# A nanobody against a glyoxalase-like protein

The target is a glyoxalase-like domain-containing protein from Hypocreales, possibly one domain of it: MMAALTSGAPTGIEIAAKDVLRAQAFYTAVFGWKFEPGSGESGVKVISEGNILGGGILQEAEGRRPGPGGVTIYLYVNNMEHALTAIDQAGGHIVESSAAQTPGYSAKFADTEGNVFGLFSLN

The starting binder is a nanobody: QVQLVESGGGLVQAGGSLRLSCAASGSKYIIAAMGWYRQAPGKQRDFLAVILVFGVTKYADSVKGRFTISRDNAKNTAYLQMNSLKVEDTAVYYCAASNNVLFELDYWGQGTQVTVSS

Here is the predicted structure of the unmutated complex.
């Protein structure tokens, strides 16, 4: 029986890499992860095997560097606007504003300590 | 590579119902998201509904209350129950899927025609 998805649940992972194919080979060799090409040509996506709705290895860019902070955990929320409002009211900050994607929305925020997380929602 | 095959389309009178099916093949893994879109002649492809592997759903406002998406994870199959059909629901209906919701839906079916007559 699959557990219900609750708001705040970790559901995805974004891994920054200087060499995407080298990183892919590492995760395949060590953990048996499976990958497909991502949207566009800058990364690879992890094939879902149950508890992860999403994730991938992406070419480094501004705001996404390998090393400390180079892995972003995505949290599921029931409603993006409500989540971003609550984050702001609790002393967090929006790092990347909500962007529509198919089928939903994504954003990034920093908590009160400066740790950056992603958000994913359908609504 | 995931392949999607729609079935269940056809001709139906206004006020009637149809149930569409979308079978995903070529994957050993449960598909993270499955959804339905439609495209009428001369129009853009419109979002209808999506369902995540954990059962969370989203519907376009235009079909909320009339259409229900569901899925059978063991079969990697999604269903669209369409009730109270209207002539404006006439379109080609497409199944879409993704193994990874942080990337856009990237597998699409060939489409199945739904025609609603007055």
């Amino acid at each position: 029986m699959m557990a219900a998805l609750t708001s705040g649940a970790p559901t995805g992972i974004e891994i920054a890499a200087k060499d995407v194919l080298r990183a892919q080979a590492f995760y395949t060799a060590v953990f048996g992860w499976k990958f497909e090409p991502g949207s566009g040509e800058s990364g690879v996506k992890v094939i879902s095997e149950g508890n992860i709705l999403g994730g991938g290895i992406l070419q480094e860019a501004e705001g996404r560097r390998p090393g400390p902070g180079g892995v972003t955990i995505y949290l599921y929320v029931n409603n993006m606007e409500h989540a971003l409002t609550a984050i702001d009211q609790a002393g967090g900050h929006i790092v990347e504003s909500s962007a529509a994607q198919t089928p939903g929305y994504s954003a990034k925020f920093a908590d009160t300590e400066g740790n950056v997380f992603g958000l994913f929602s359908l609504n | 590579q995931v392949q999607l095959v729609e079935s269940g389309g056809g001709l139906v009178q206004a006020g009637g119902s149809l149930r569409l099916s979308c079978a995903a093949s070529g994957s050993k893994y449960i598909i993270a998201a499955m959804g339905w879109y439609r495209q009428a002649p001369g129009k853009q492809r419109d979002f209808l509904a999506v369902i995540l592997v954990f059962g969370v759903t989203k519907y376009a406002d235009s079909v909320k209350g009339r259409f229900t998406i569901s899925r059978d994870n063991a079969k990697n199959t999604a269903y669209l129950q369409m009730n109270s059909l209207k002539v404006e629901d006439t379109a080609v209906y497409y199944c879409a899927a993704s193994n990874n919701v942080l990337f856009e839906l990237d597998y699409w079916g060939q489409g199945t025609q739904v025609t609603v007559s007055s």

Numbering is sequential along each chain, with no antibody scheme. All structures and outcomes here are a model's predictions, untested by experiment.

The binder's CDR3 loop lies along the target's Lys45, Leu53, Gly54 and Gly55 and reaches Tyr74 and Phe120. CDR2 covers the target's Met2 and Leu5 near one end of the chain and Leu122 near the other, while CDR1 touches target Ile47, Glu49 and Leu53. Each candidate is compared with the template, the best design so far.

## 1. What do Asn100Asp and Glu104Asn do?

In CDR3, Asn100 rests on the target's Lys45, Gly54 and Gly55 and hydrogen-bonds to the backbone of target Val46 and Gly55. Glu104 only grazes target Ser39 and Thr102.

The predicted effect is negative, and the starting design remains the template. The model cannot place this candidate reliably. Aspartate lacks asparagine's hydrogen-bond donor, which may matter, but the two mutations cannot be separated.

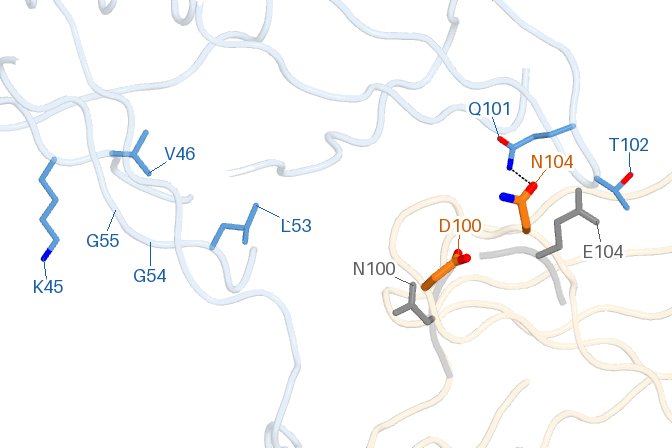
Asn100Asp and Glu104Asn near target Lys45, Gly55 and Thr102, with old side chains gray, new ones orange and target residues blue. These views use one predicted model apiece and draw its polar contacts as dashes; the text goes by what most predictions agree on, which may be fewer bonds.

## 2. How do Ala32Lys, Lys58Arg and Leu105Phe fare?

Ala32 in CDR1 touches target Leu53. Lys58 in CDR2 bonds to the backbone of target Leu122 and touches Asn123. Leu105 in CDR3 lies against target Thr102, sharing a backbone hydrogen bond.

This candidate is far more likely to bind, by the model, and becomes the template. Lys32 bonds to the backbone of target Ser48 and Gly50. Arg58 adds a bond to the target's Pro103 backbone and contact with Tyr105. Phe105 gives up its backbone bond but covers both target Thr102 and Pro103. Long, positive side chains suit exposed carbonyls, and rings stack well on proline, so all three may contribute.

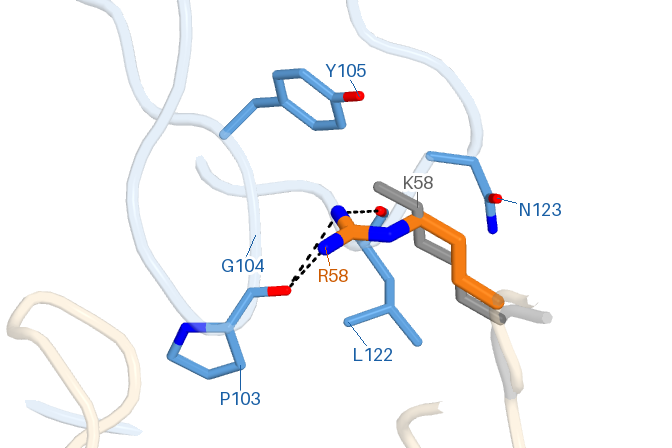
Lys58Arg beside target Pro103, Tyr105, Leu122 and Asn123.

## 3. What follows from Phe54Gln and Val56Tyr?

In CDR2, Phe54 nestles among target Met2, Ala4, Leu5, Leu53 and Tyr76, and Val56 touches target Leu122.

The model finds binding less likely, so the template stays. Gln54 bonds to target Asn51 but keeps only Met2 and Leu5 of its old partners, while Tyr56 trades target Leu122 for Leu5. New hydrogen bonds apparently fail to repay the lost hydrophobic packing.

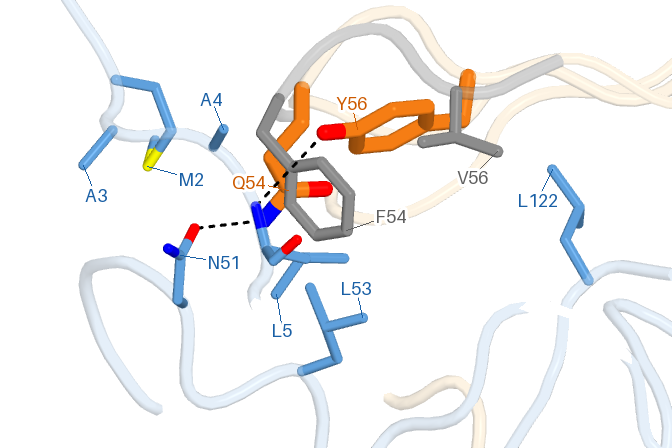
Phe54Gln and Val56Tyr with target Met2, Leu5, Asn51 and Leu122.

## 4. What happens with Tyr29Lys, Val50Asp and Leu102Met?

Tyr29 in CDR1 leans on target Ile47 and Glu49, Val50 in CDR2 on target Pro103 and Leu122, and Leu102 in CDR3 on target Gly54, Tyr74 and Phe120.

The predicted effect is strongly negative, and none is kept. Lys29 forms a salt bridge with target Glu49 but leaves Ile47, Asp50 loses target Pro103, and Met102 loses target Phe120. Placing aspartate's charge against a leucine is one plausible cost.

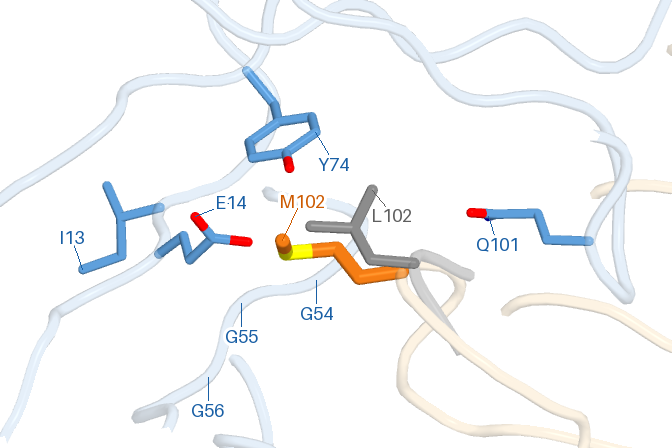
Leu102Met near target Glu14, Gly54, Gly55 and Tyr74.

## 5. Where do Val101Ile and Tyr107His lead?

Both sit in CDR3. Val101 pairs its backbone with target Leu53 and touches Pro103 and Phe120 as well. Tyr107 hydrogen-bonds to target Glu36.

By the model, this candidate is less likely to bind and is set aside. Ile101 retains only target Phe120, and His107 has no stable partner. Isoleucine may be too bulky to preserve the backbone pairing, and histidine too short to reach the glutamate.

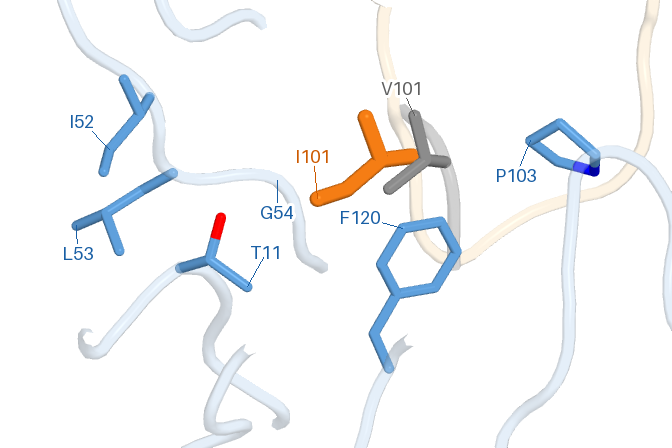
Val101Ile among target Leu53, Pro103 and Phe120.

## 6. What about Asn99His with Asn100Asp?

In the template's CDR3, Asn99 merely brushes target Glu36, Val46 and Leu53, while Asn100 bonds to the backbone of target Val46 and Gly55.

Binding becomes much less likely in the model, and both are dropped. His99 bonds to target Glu36, but Asp100 loses target Val46. Elsewhere, Lys32 releases target Gly50, and Phe54 leaves target Ala4 and Tyr76, suggesting a disturbance beyond CDR3.

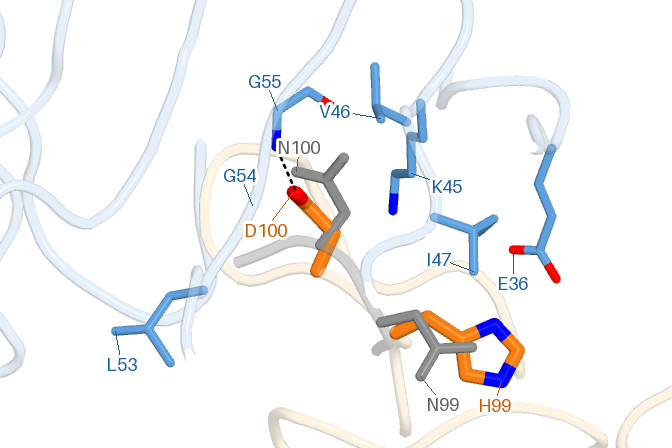
Asn99His and Asn100Asp with target Glu36, Lys45, Val46 and Gly55.

## 7. How do Arg58His and Tyr107His compare with the template?

Arg58 bonds to the backbone of target Pro103 and Leu122, and Tyr107 to target Glu36.

Their predicted effect is negative, leaving the template unchanged. His58 still touches target Leu122 and Asn123 but makes neither bond, and His107 hardly meets target Glu36. Both positions seem to need more reach than histidine offers.

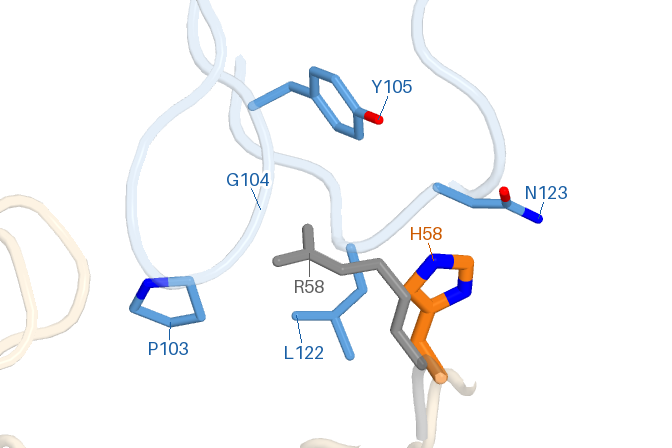
Arg58His beside target Pro103, Tyr105, Leu122 and Asn123.

## 8. What comes of Lys32Gln, Asn99His and Glu104Asp?

Lys32 bonds to the backbone of target Ser48 and Gly50. Asn99 and Glu104 make only glancing contacts, near target Glu36 and Thr102 respectively.

The candidate is less likely to bind, by the model, and is not adopted. Gln32 swaps both bonds for one to the target's Ile52 backbone. His99 gains bonds to target Glu36 and Ser48, and Asp104 to target Lys45 and Thr102. These gains may be outweighed by the lost lysine and looser CDR2 packing, as Leu52 leaves target Phe120.

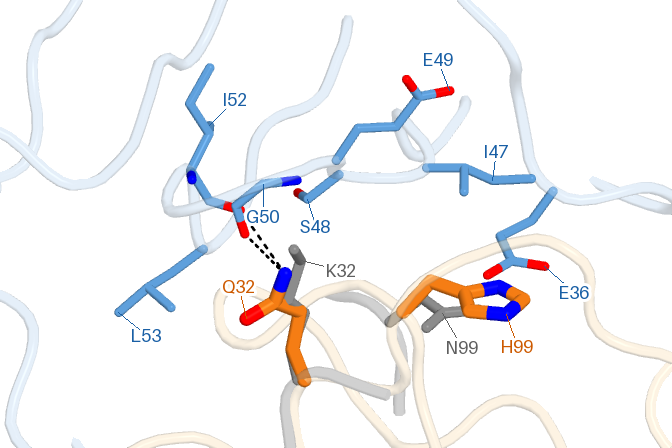
Lys32Gln and Asn99His with target Glu36, Ser48, Gly50 and Ile52.

## 9. What do Phe103Leu and Glu104His change?

Phe103 in CDR3 spans target Lys45, Gly56 and Leu58, while neighboring Glu104 scarcely touches the target.

The model predicts a large negative effect, so the template holds. Leu103 reaches only target Lys45, and His104 stays peripheral. The smaller leucine probably leaves this surface poorly covered, though histidine may share the blame.

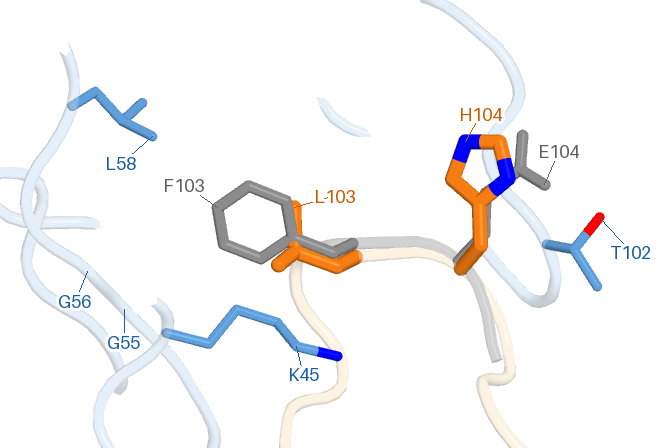
Phe103Leu and Glu104His near target Lys45, Leu58 and Thr102.

## 10. How does the binder respond to Lys32Val and Val101Tyr?

Lys32 holds the backbone of target Ser48 and Gly50, and Val101 pairs with that of target Leu53.

It is far less likely to bind, by the model, and neither mutation stays. Val32 simply touches target Ile52, and Tyr101 lies against target Thr11 and Phe120. All those hydrogen bonds vanish, probably because valine's side chain cannot donate any and tyrosine crowds a tight site.

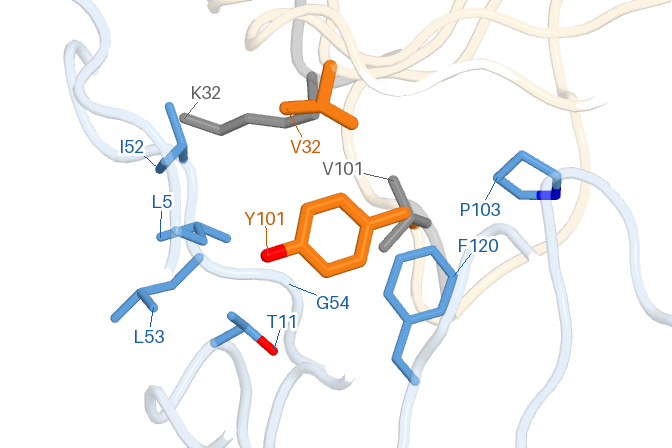
Lys32Val and Val101Tyr with target Thr11, Ile52, Leu53 and Phe120.

## 11. What results from Leu52Asn, Arg58Leu and Val101Ile?

Leu52 in CDR2 sits against target Phe120 and Leu122. Arg58 bonds to the backbone of target Pro103 and Leu122, and Val101 to that of target Leu53.

The predicted effect is sharply negative, and the candidate is discarded. No dependable binding geometry emerges, so chemistry alone suggests reasons: asparagine is polar for a greasy patch, and leucine cannot replace arginine's hydrogen bonds.

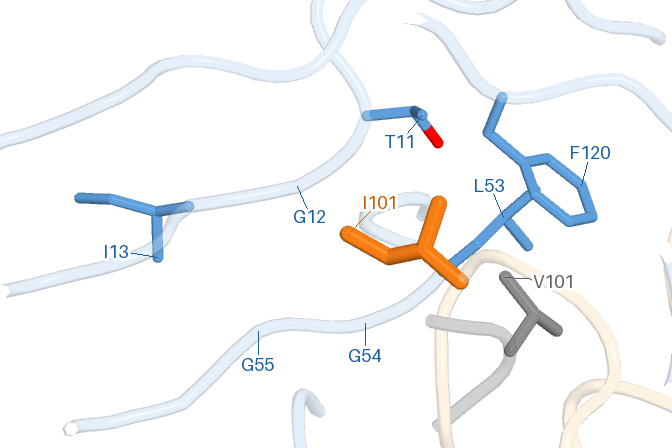
Val101Ile laid onto the template's pose, near target Leu53, Gly54 and Phe120.

## 12. What do Ser98Thr and Tyr107Lys bring?

In CDR3, Ser98 has no lasting target contact, and Tyr107 hydrogen-bonds to target Glu36.

The predicted effect is positive, and this candidate becomes the template. Thr98 touches target Pro103, and Lys107 forms a salt bridge with target Glu36. An extra methyl group by the proline and a complementary charge by the glutamate could each help.

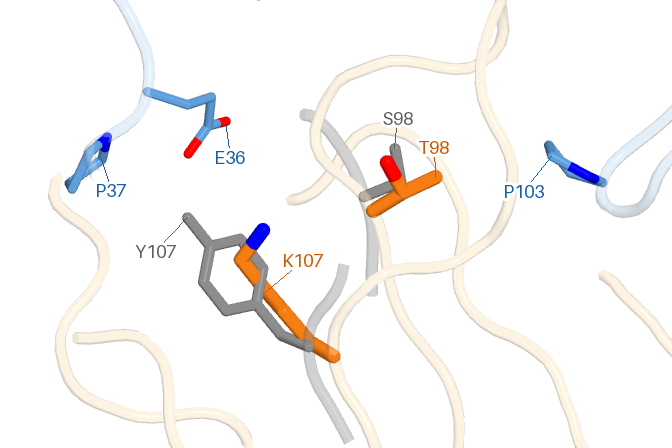
Ser98Thr and Tyr107Lys with target Glu36, Pro37 and Pro103.

## 13. What is the effect of Tyr29Phe, Thr98Ala and Leu102Phe?

Tyr29 touches target Ile47 and Glu49, Thr98 target Pro103, and Leu102 target Gly54, Tyr74 and Phe120.

The model rates binding as much less likely, and the template stands. The binder shifts: Phe29 leaves target Ile47, Ala98 loses contact, and Phe102 moves off target Phe120 toward Leu58. Lys32 also loses its bonds to the target backbone. The larger ring at binder position 102 may force this rearrangement.

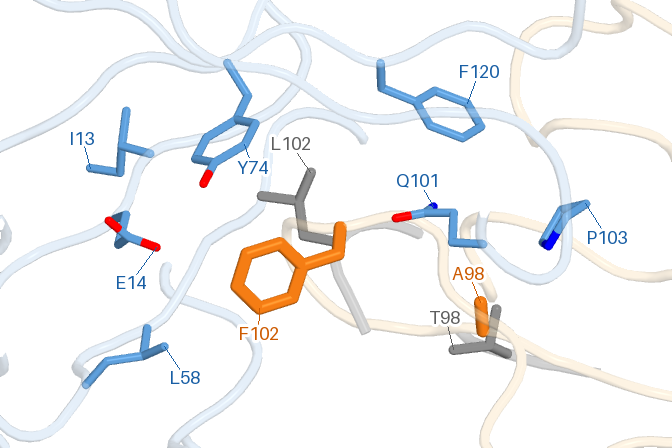
Leu102Phe and Thr98Ala near target Leu58, Tyr74, Pro103 and Phe120.

## 14. How do Val56Pro, Thr98Ser and Asn100Asp play out?

Val56 rests on target Leu122 and Thr98 on target Pro103, while Asn100 bonds to the backbone of target Gly55.

Binding is less likely, by the model, so none carries forward. Pro56 only skims target Leu122, and Ser98 loses target Pro103. Asp100 keeps asparagine's contacts, so these do not explain any cost of its own. Thinner packing at the other two positions may account for the result.

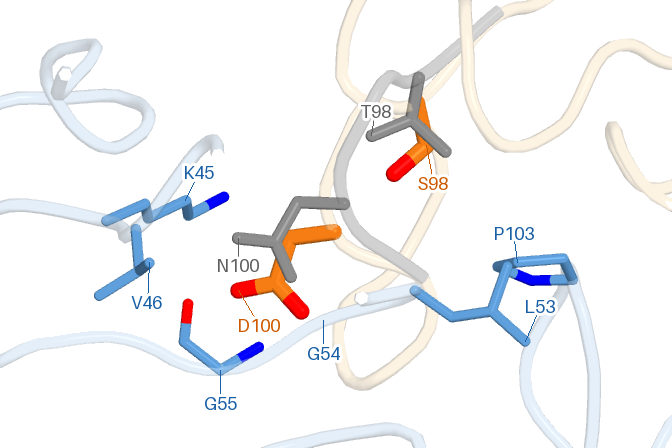
Asn100Asp and Thr98Ser with target Lys45, Gly55 and Pro103.

## 15. What happens under Asn99His, Phe105Leu and Lys107Tyr?

Asn99 lightly touches target Glu36 and Leu53, Phe105 covers target Thr102 and Pro103, and Lys107 pairs with target Glu36.

The predicted effect is large and negative, and the template is retained. His99 and Tyr107 both hydrogen-bond to target Glu36, but the salt bridge is gone, and Leu105 misses target Pro103. This supports the value of the ring and the charge, although every candidate carrying His99 also falls behind.

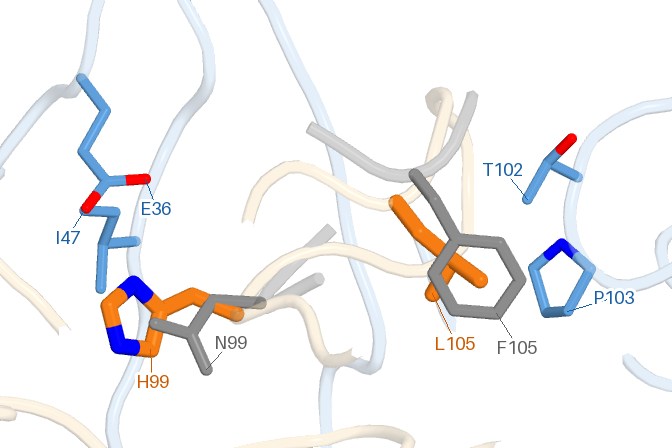
Asn99His and Phe105Leu near target Glu36, Ile47, Thr102 and Pro103.

## 16. What do Ala33Ile and Phe103Tyr do?

Ala33 in CDR1 touches target Pro103, and Phe103 lies on target Lys45 and Leu58.

This candidate is less likely to bind, by the model, and is passed over. Ile33 gains no new partner, while Tyr103 bonds to target Glu14 but leaves Leu58. The hydroxyl may draw the ring away from its hydrophobic seat.

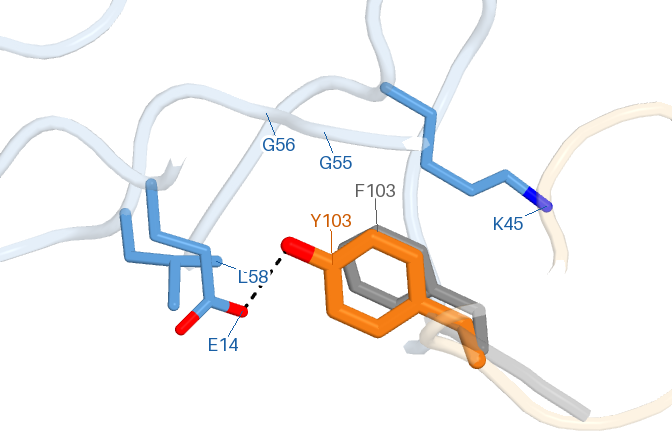
Phe103Tyr with target Glu14, Lys45 and Leu58.

## What does this target want from a binder?

The best design is candidate 12, carrying Ala32Lys, Lys58Arg, Ser98Thr, Leu105Phe and Tyr107Lys: QVQLVESGGGLVQAGGSLRLSCAASGSKYIIKAMGWYRQAPGKQRDFLAVILVFGVTRYADSVKGRFTISRDNAKNTAYLQMNSLKVEDTAVYYCAATNNVLFEFDKWGQGTQVTVSS

By the model, it is far more likely to bind than the starting design, though its predicted interface is only moderately certain.

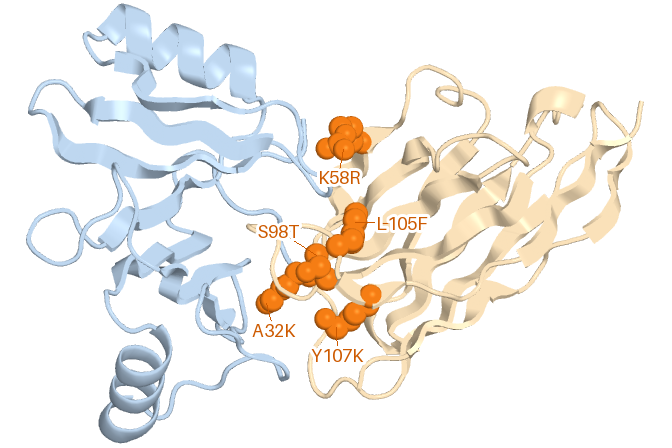
The final complex, with the target pale blue, the binder pale orange and the changed side chains as orange spheres.

Because mutations always come in groups, preferences at single positions are inferences. The predictions favor long, positive side chains at the edges of the interface: Lys32 for the backbone of the target's Ser48–Ile52 loop, Arg58 for the backbone of target Pro103 and Leu122, and Lys107 for target Glu36.

In the center, they favor closely fitted CDR3 residues: neutral Asn100 by target Gly55, compact Val101 paired with target Leu53, Leu102 against target Tyr74 and Phe120, and Phe103 on target Leu58. Thr98 and Phe105 cover target Pro103. In CDR2, they favor hydrophobic Val50, Leu52 and Val56 around target Leu122, with Phe54 against target Met2 and Leu5.

The predictions argue against polar replacements in that CDR2 patch, extra bulk at binder positions 101 and 102, aspartate at 100, and histidine at 58, 99 or 107. Trading established hydrophobic packing for a new hydrogen bond repeatedly goes with a poorer prediction.